Q: The target is ribosome recycling factor from Candidatus Kuenenbacteria, possibly just one domain of it, and the binder is a 92-residue minibinder.

Target: MKLEQYHPEFDKVIEHIKVDIGTLRTNRATPSMLENLMVEVYGSKMPLNQLGSIQAPEPRMLTVEPWDKSVLKNIEKAIQTASLGLNVSSEGTFLRIALSPMTEETRKELIKVLNDKLESGRRSLRGVRDDVKEAILAAEKNKEITEDERYKLVEGLDKLVREYNDKVEELGKKKEEEIKL

Starting design: SEPLAREIAALIANIKALKGHLVRMLAKREELKAKLAAAKGDKEESARLRNLLRQQQTNGINVAKRMIKEAKARLKEVRAEKKADDKKEKKQ

A model of the two together, with the target as the first chain:
């Protein structure tokens, strides 16, 4: 029995945490905020990513450069109408979009939600740890491993769990910095 | 009939607008190609421009071509419907 066979289960928890905390809004502008925004153009409604390039040159700024300059005003109107807390300005051939600053109250609420999600992830890690420990104890009971081997596996499991808890801590610190930025 | 005639006119206008859009995107594409050629030796700018060309092809040009094809197919259908409908109205 090797603890390495359980790494995928711990990794699944980490990936779930990443997805879960990734849903939280930050002060960082990402192209995904605008990609699917519907723009009325050519007698139709088209998502913005089909009309031009969306870039995030700075943490709180987006730019939109349309493939076709004639639709710049249609795009600008769509962004303004979407009421996303975005400040839009025209730069002739492209649009500059600035994110409105997050209030301190909203930031505190997001950090609280972040901490709740991280704790939920830590509970999941404990669940995986408990499952692995049960498997180790069953292997000793079935005489597949010795008492000495069980002791060393449990010690290794504790070390492994600490490493994964450190990964959760790191994810939390990184996301908090993004919320504060 | 009048509703079908209005749909035909709208489809024709939309096809014309989409063709204009495609022409302007192809012109922009040549501009981007020229910028890519001028950015030779600048690894970061070359990568950025190649990405823009890929996005424009996939999300812009290919989409516009599909929309034109679909609108033309719909126009053919609606014209056939109007012809049949107009024939019925003459008999009444």
């Amino acid at each position: 029995m090797k603890l390495e066979q359980y790494h995928p289960e711990f990794d699944k928890v980490i990936e779930h945490i990443k997805v879960d905390i990734g849903t939280l809004r930050t002060n960082r502008a990402t192209p995904s905020m605008l990609e699917n925004l519907m723009v009325e153009v050519y007698g139709s409604k088209m998502p913005l990513n089909q009309l031009g390039s969306i870039q995030a040159p700075e943490p709180r700024m987006l730019t939109v450069e349309p493939w076709d300059k004639s639709v710049l005003k249609n795009i600008e109107k769509a962004i303004q109408t979407a009421s996303l807390g975005l400040n839009v300005s025209s730069e002739g051939t492209f649009l500059r979009i600035a994110l409105s600053p997050m209030t301190e109250e909203t930031r505190k609420e997001l950090i609280k939600v972040l901490n709740d999600k991280l704790e939920s992830g830590r509970r999941s890690l404990r669940g995986v740890r408990d499952d692995v420990k049960e498997a180790i104890l069953a292997a000793e009971k079935n005489k597949e491993i010795t008492e000495d081997e069980r002791y060393k596996l449990v010690e290794g499991l504790d070390k492994l769990v600490r490493e994964y808890n450190d990964k959760v801590e790191e994810l939390g610190k990184k996301k908090e910095e993004e919320i504060k930025l | 009939s009048e509703p079908l005639a209005r749909e035909i006119a709208a489809l024709i206008a939309n096809i014309k607008a989409l063709k204009g859009h495609l022409v302007r995107m192809l012109a922009k594409r040549e501009e981007l190609k020229a910028k890519l050629a001028a950015a030779k030796g600048d690894k970061e700018e070359s990568a950025r421009l190649r990405n823009l060309l890929r996005q424009q092809q996939t999300n812009g040009i290919n989409v516009a071509k599909r929309m034109i094809k679909e609108a033309k197919a719909r126009l053919k259908e609606v014209r056939a419907e109007k012809k049949a409908d107009d024939k019925k109205e003459k008999k009444q």

How does the binder sit?

A: Two helices meet the target. The first lies against the target's loop residues Tyr42, Trp67 and Asp68 and forms salt bridges to Asp68 and Glu65. The second touches the target's Met46, Gln50 and Trp67. All structures and changes in binding here are computed, not measured.

Q: The first step puts valine in place of the binder's Leu18 and glutamate in place of Gly60. What happens?

A: Leu18, on the first helix, rests against the target's Tyr42; Gly60, on the second, grazes its Gln50 and Trp67. The pair is predicted to be very harmful, leaving no reliable pose. Valine may reach too little or glutamate crowd the interface.

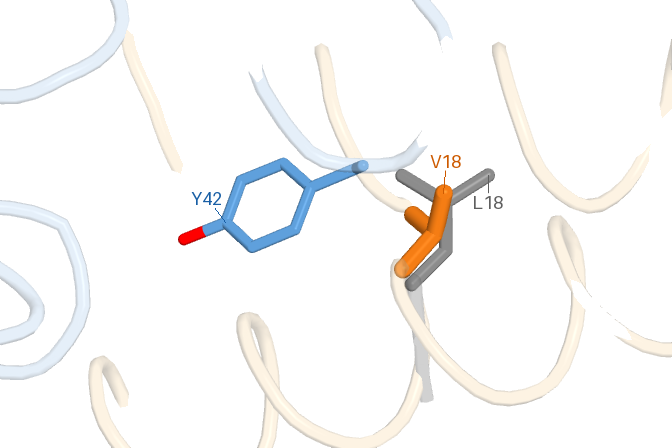
Valine in place of Leu18 near target Tyr42, overlaid on the baseline pose, with the old side chain gray, the new one orange and the target blue. The close-ups each come from a single predicted structure, whose polar contacts are dashed; the text goes by what most predictions agree on, which may be fewer bonds.

Q: What about phenylalanine in place of Arg48 and lysine in place of Gln55, on the binder's second helix?

A: Arg48 has no steady contact, while the binder's Gln55 touches the target's Trp67. The design comes out ahead in the prediction and becomes the baseline. Phe48 meets the target's own Gln55, and Lys55 still touches Trp67. The ring may add buried surface, though neither change is tested alone.

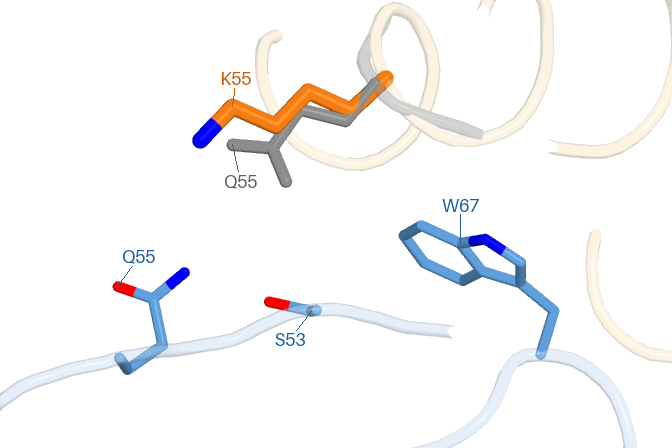
Lysine in place of binder Gln55, with target Ser53, Gln55 and Trp67.

Q: And arginine in place of Asn59?

A: This second-helix asparagine only brushes the target's Asn49 and Gln50. Predicted binding is stronger, so the change is kept. Arg59 lies against the target's Asn49 and Trp67, while the binder's Leu52 and Lys55 lose contact with Trp67. Arginine's length and flat, polar tip probably suit this amide-rich patch.

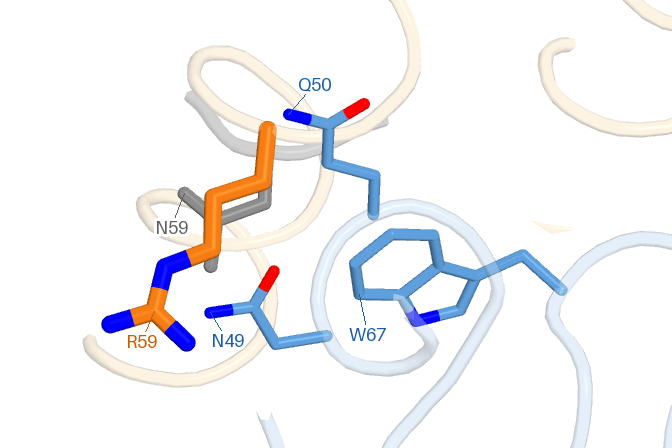
Arginine in place of Asn59, with target Asn49, Gln50 and Trp67.

Q: How does phenylalanine in place of Met25 fare?

A: Met25 reaches from the first helix to the target's Trp67. The modelled interface deteriorates sharply, and the binder's position becomes uncertain. A rigid ring may not fit where a flexible chain does.

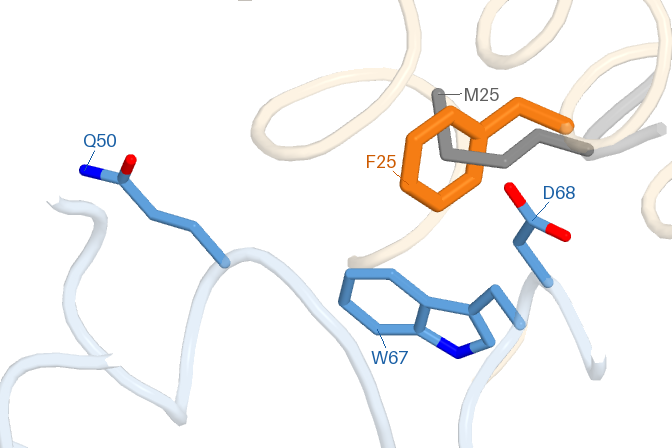
Phenylalanine in place of Met25, overlaid on the baseline pose, with target Gln50, Trp67 and Asp68.

Q: Next come leucine in place of His21 and histidine in place of Arg59.

A: His21, on the first helix, touches and hydrogen-bonds to the target's Tyr42 and Asp68; Arg59 meets its Asn49 and Trp67. The variant underperforms badly in silico, with no trustworthy pose. Branched leucine may fit poorly, or histidine may lack arginine's reach.

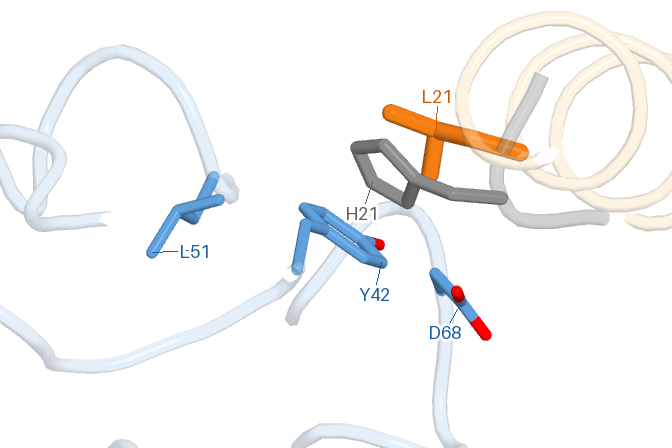
Leucine in place of His21, with target Tyr42, Leu51 and Asp68.

Q: What does glutamate in place of Lys28 do?

A: This first-helix lysine forms a salt bridge with the target's Glu65 and touches its Trp67. Predicted binding is much weaker, and no dependable pose emerges. Reversing the charge probably turns attraction into repulsion.

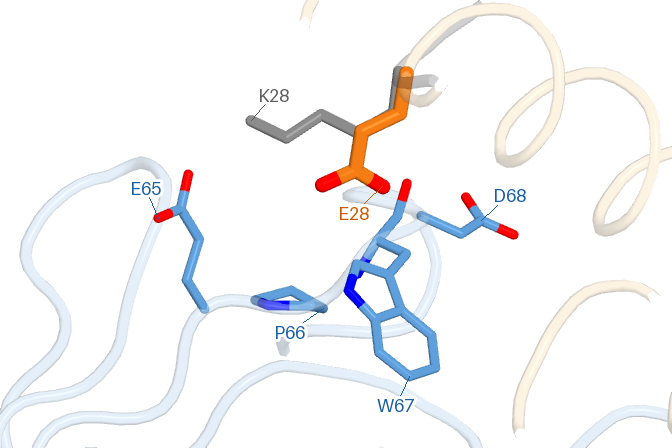
Glutamate in place of Lys28, overlaid on the baseline pose, with target Glu65, Pro66, Trp67 and Asp68.

Q: And tyrosine in place of Arg24?

A: From the first helix, Arg24 makes a salt bridge to the target's Asp68 and a hydrogen bond to its Ser70. The change is predicted to be very harmful, with the placement left in doubt. Neutral tyrosine cannot form that bridge, a likely cause.

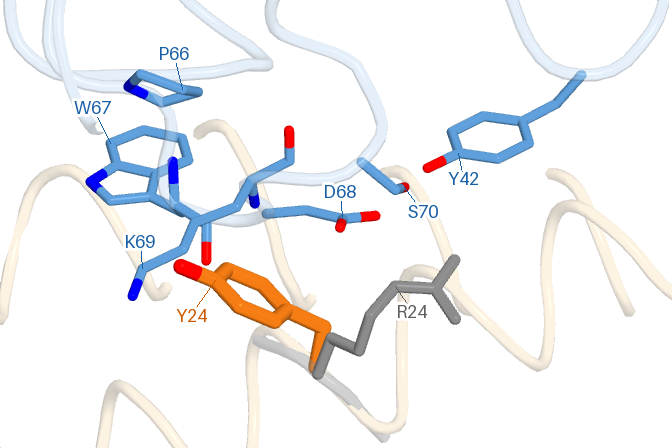
Tyrosine in place of Arg24, overlaid on the baseline pose, with target Tyr42, Trp67, Asp68 and Ser70.

Q: Suppose the step is asparagine in place of Gly60.

A: The glycine sits just within reach of the target's Gln50 and Trp67. The design falls far behind in the prediction and finds no convincing pose. There may be little room for a side chain here.

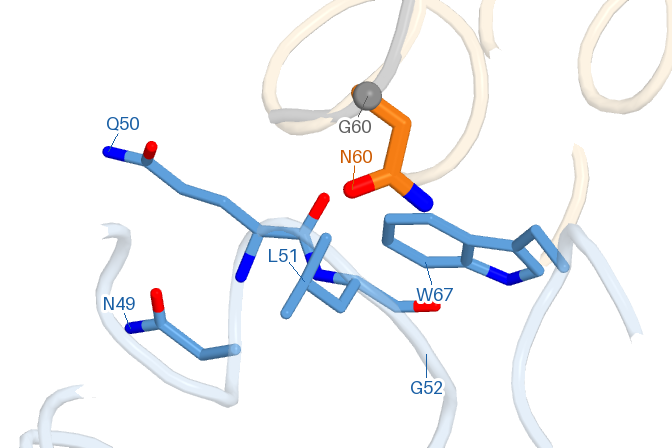
Asparagine in place of Gly60, overlaid on the baseline pose, with target Asn49, Gln50 and Trp67.

Q: What of tyrosine in place of Arg59, with lysine in place of Gly60?

A: Arg59 contacts the target's Asn49 and Trp67, and Gly60 skims its Gln50 and Trp67. The modelled interface deteriorates severely, and the pose is unreliable. Either change could be responsible, though crowding at position 60 would fit all three replacements there.

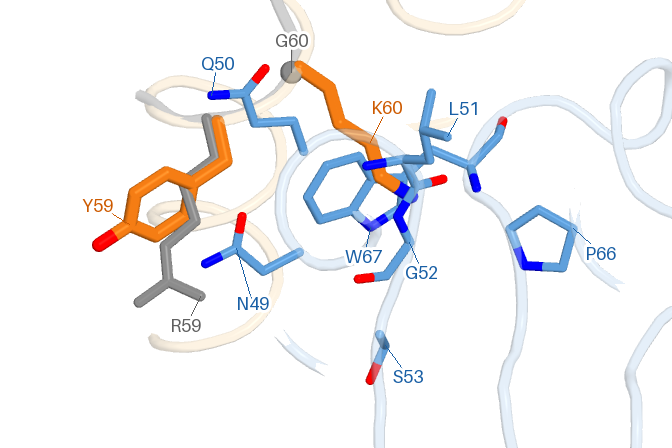
Tyrosine in place of Arg59 and lysine in place of Gly60, overlaid on the baseline pose, with target Asn49, Gln50 and Trp67.

Q: Now take phenylalanine in place of Leu18 and lysine in place of Met25.

A: These binder residues cover the target's Tyr42 and Trp67, respectively. Predicted binding is far weaker, without a credible pose. The ring may be too bulky, or the charge unwelcome in a nonpolar contact.

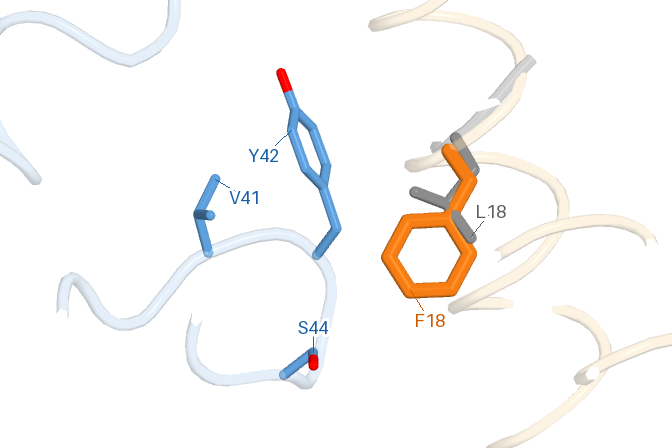
Phenylalanine in place of Leu18, overlaid on the baseline pose, with target Val41, Tyr42 and Ser44.

Q: How about serine in place of Arg59 and tyrosine in place of Met67?

A: Arg59 touches the target's Asn49 and Trp67; Met67, further along the second helix, meets its Met46. This pair underperforms by a wide margin in silico. Ser59 only grazes the target's Asn49 and Gln50, Tyr67 keeps the Met46 contact, and the binder's Leu52 regains the target's Trp67. Serine's short reach is a plausible cause, but tyrosine may contribute.

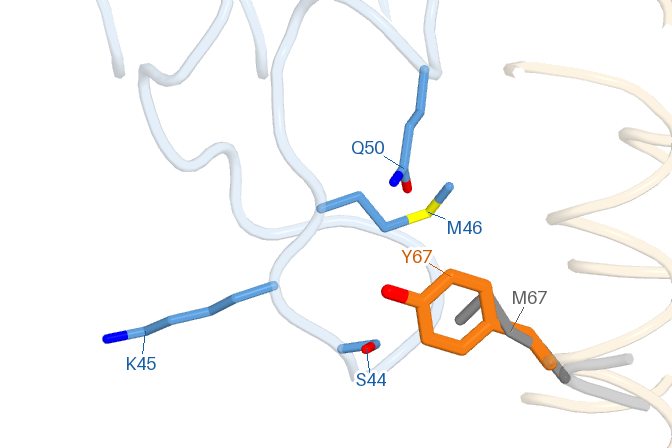
Tyrosine in place of Met67, with target Ser44, Lys45, Met46 and Gln50.

Q: And lysine in place of Arg59?

A: Arginine still lies against the target's Asn49 and Trp67. The variant comes out behind in the prediction. Lys59 touches the target's Gln50 instead. Since the charge is unchanged, arginine's broad tip probably matters.

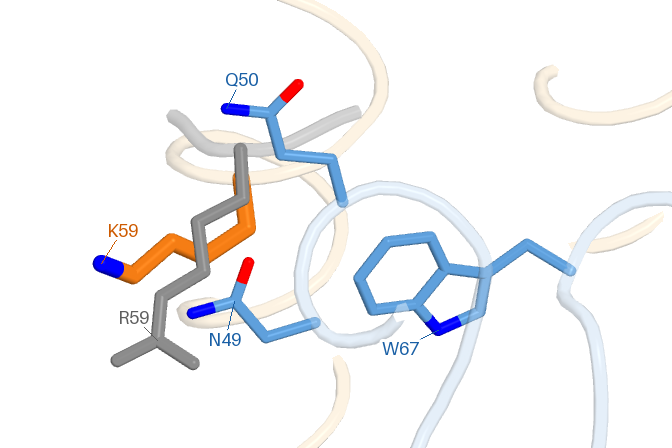
Lysine in place of Arg59, with target Asn49, Gln50 and Trp67.

Q: What follows from glycine in place of Val63?

A: This second-helix valine presses against the target's Gln50. The modelled interface improves, giving a new baseline. Gly63 hardly reaches Gln50. The binder's Arg24 takes over from His21 in hydrogen-bonding to the target's Tyr42, and Arg59 leaves the target's Trp67. Removing bulk may let the helices settle better, though the contacts do not clearly explain the gain.

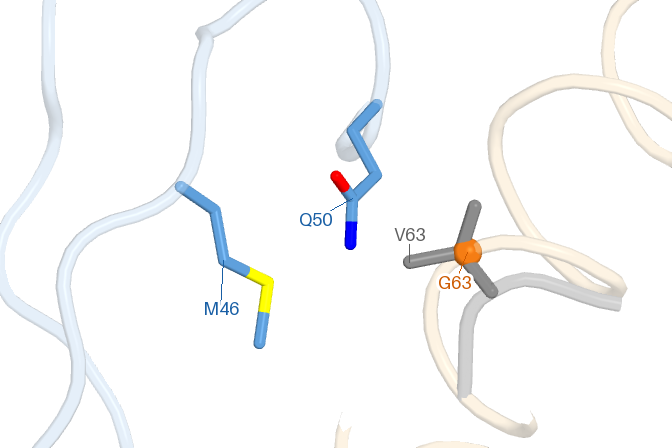
Glycine in place of Val63, with target Met46 and Gln50.

Q: Then phenylalanine in place of Gly63?

A: The glycine makes only glancing contact with the target's Gln50. Predicted binding is much weaker. Yet Phe63 touches the target's Met46 and Gln50, and Arg59 gains its Gln50 and Trp67. More contact need not mean a better fit: bulk here may prop the helix away.

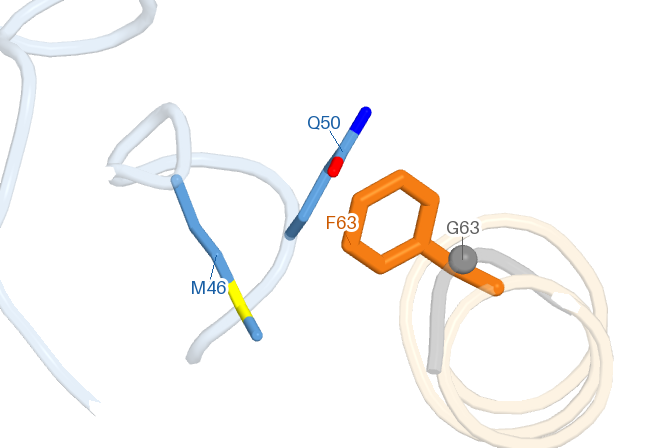
Phenylalanine in place of Gly63, with target Met46 and Gln50.

Q: What about phenylalanine in place of Leu52?

A: Leu52, on the second helix, lightly brushes the target's Ser53 and Trp67. The change is predicted to be very harmful, and the pose becomes doubtful. Such slight contacts explain little, although the ring might crowd Trp67.

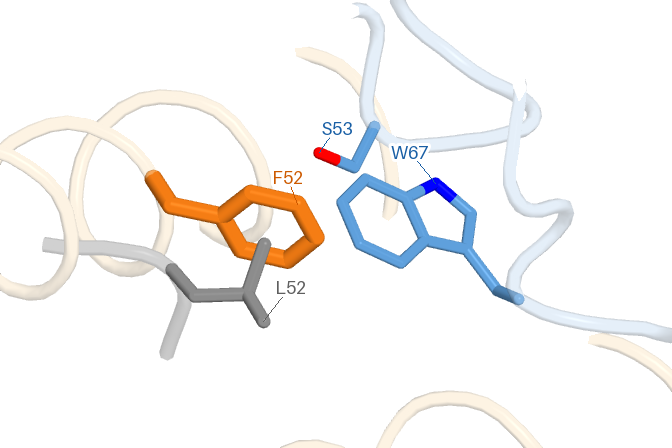
Phenylalanine in place of Leu52, with target Ser53 and Trp67.

Q: And tyrosine in place of Ala17?

A: This first-helix alanine sits against the target's Tyr42. The design drops far behind in the prediction, with no reliable placement. A spot that fits a methyl group probably cannot hold a ring.

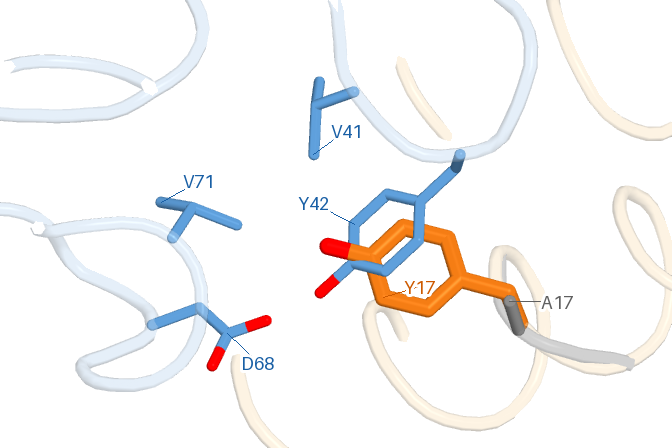
Tyrosine in place of Ala17, overlaid on the baseline pose, with target Val41, Tyr42, Asp68 and Val71.

Q: How do aspartate in place of Gln56 and proline in place of Ala64 fare?

A: Both sit on the second helix, Gln56 against the target's Trp67 and Ala64 just touching its Gln50. The modelled interface deteriorates greatly, leaving the pose uncertain. Proline may kink the helix, and short, charged aspartate may cover the tryptophan poorly.

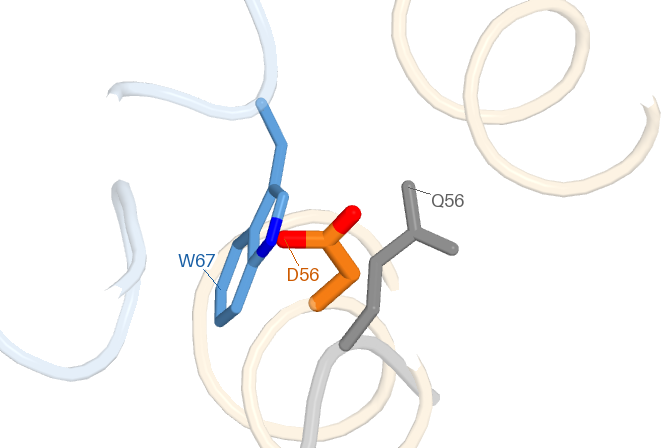
Aspartate in place of Gln56, overlaid on the baseline pose, with target Trp67.

Q: And methionine in place of His21, with valine in place of Met67?

A: His21 touches the target's Tyr42 and hydrogen-bonds to its Asp68; Met67 rests on its Met46. The pair outperforms the baseline in silico and is kept. Met21 contacts Tyr42 and Asp68 without the hydrogen bond, and Val67 meets the target's Ser44 and Met46. The binder's Leu52 returns to the target's Trp67, Arg59 gains the target's Gln50, and Arg66 hydrogen-bonds to that glutamine, while Arg24 loses its bond to Tyr42. Flexible methionine and compact valine may seat the helices better, but their effects cannot be separated.

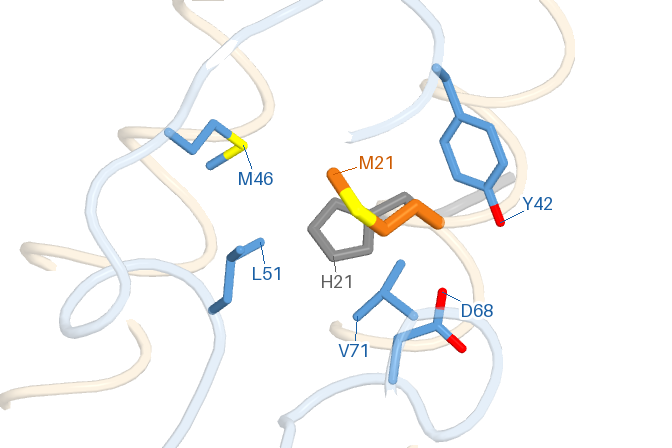
Methionine in place of His21, with target Tyr42, Met46, Leu51, Asp68 and Val71.

Q: Which design is best overall?

A: This last baseline, carrying Met21, Phe48, Lys55, Arg59, Gly63 and Val67. Its predicted binding is far stronger than the starting design's, and its interface is modelled with confidence.

Final design: SEPLAREIAALIANIKALKGMLVRMLAKREELKAKLAAAKGDKEESAFLRNLLRKQQTRGINGAKRVIKEAKARLKEVRAEKKADDKKEKKQ

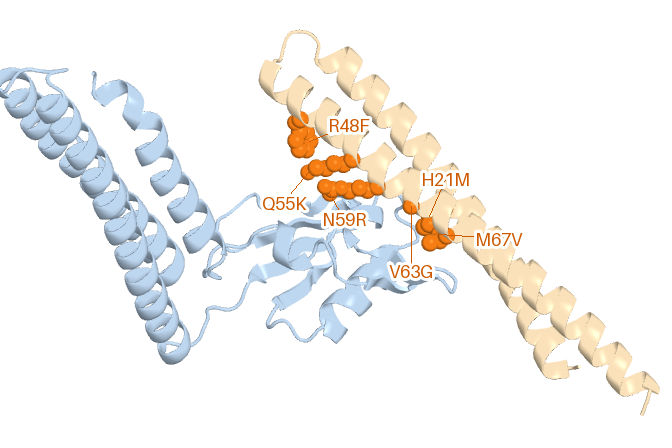
The final complex, with the target pale blue, the binder pale orange and side chains that differ from the start as orange spheres.

Q: What does this target want from a binder?

A: The predictions favor snug, largely nonpolar cover for its two aromatic loop residues. The binder's Asn14, Ala17, Leu18 and Met21 surround the target's Tyr42, while Met25, Leu52 and Gln56 meet its Trp67. They also favor positive side chains at binder positions 24 and 28, facing the target's Asp68 and Glu65.

On the second helix, arginine is preferred at 59, against the target's Asn49 and Gln50, with glycine at 60 and 63. Phe48 by the target's Gln55 and Val67 by its Ser44 and Met46 belong to the best design, though each arrived with another change.

The predictions argue against aromatic rings at binder positions 17, 24, 25, 52 and 63, a negative charge at 28, and added bulk at 60. Proline within the second helix is also suspect, although it appears only in a pair.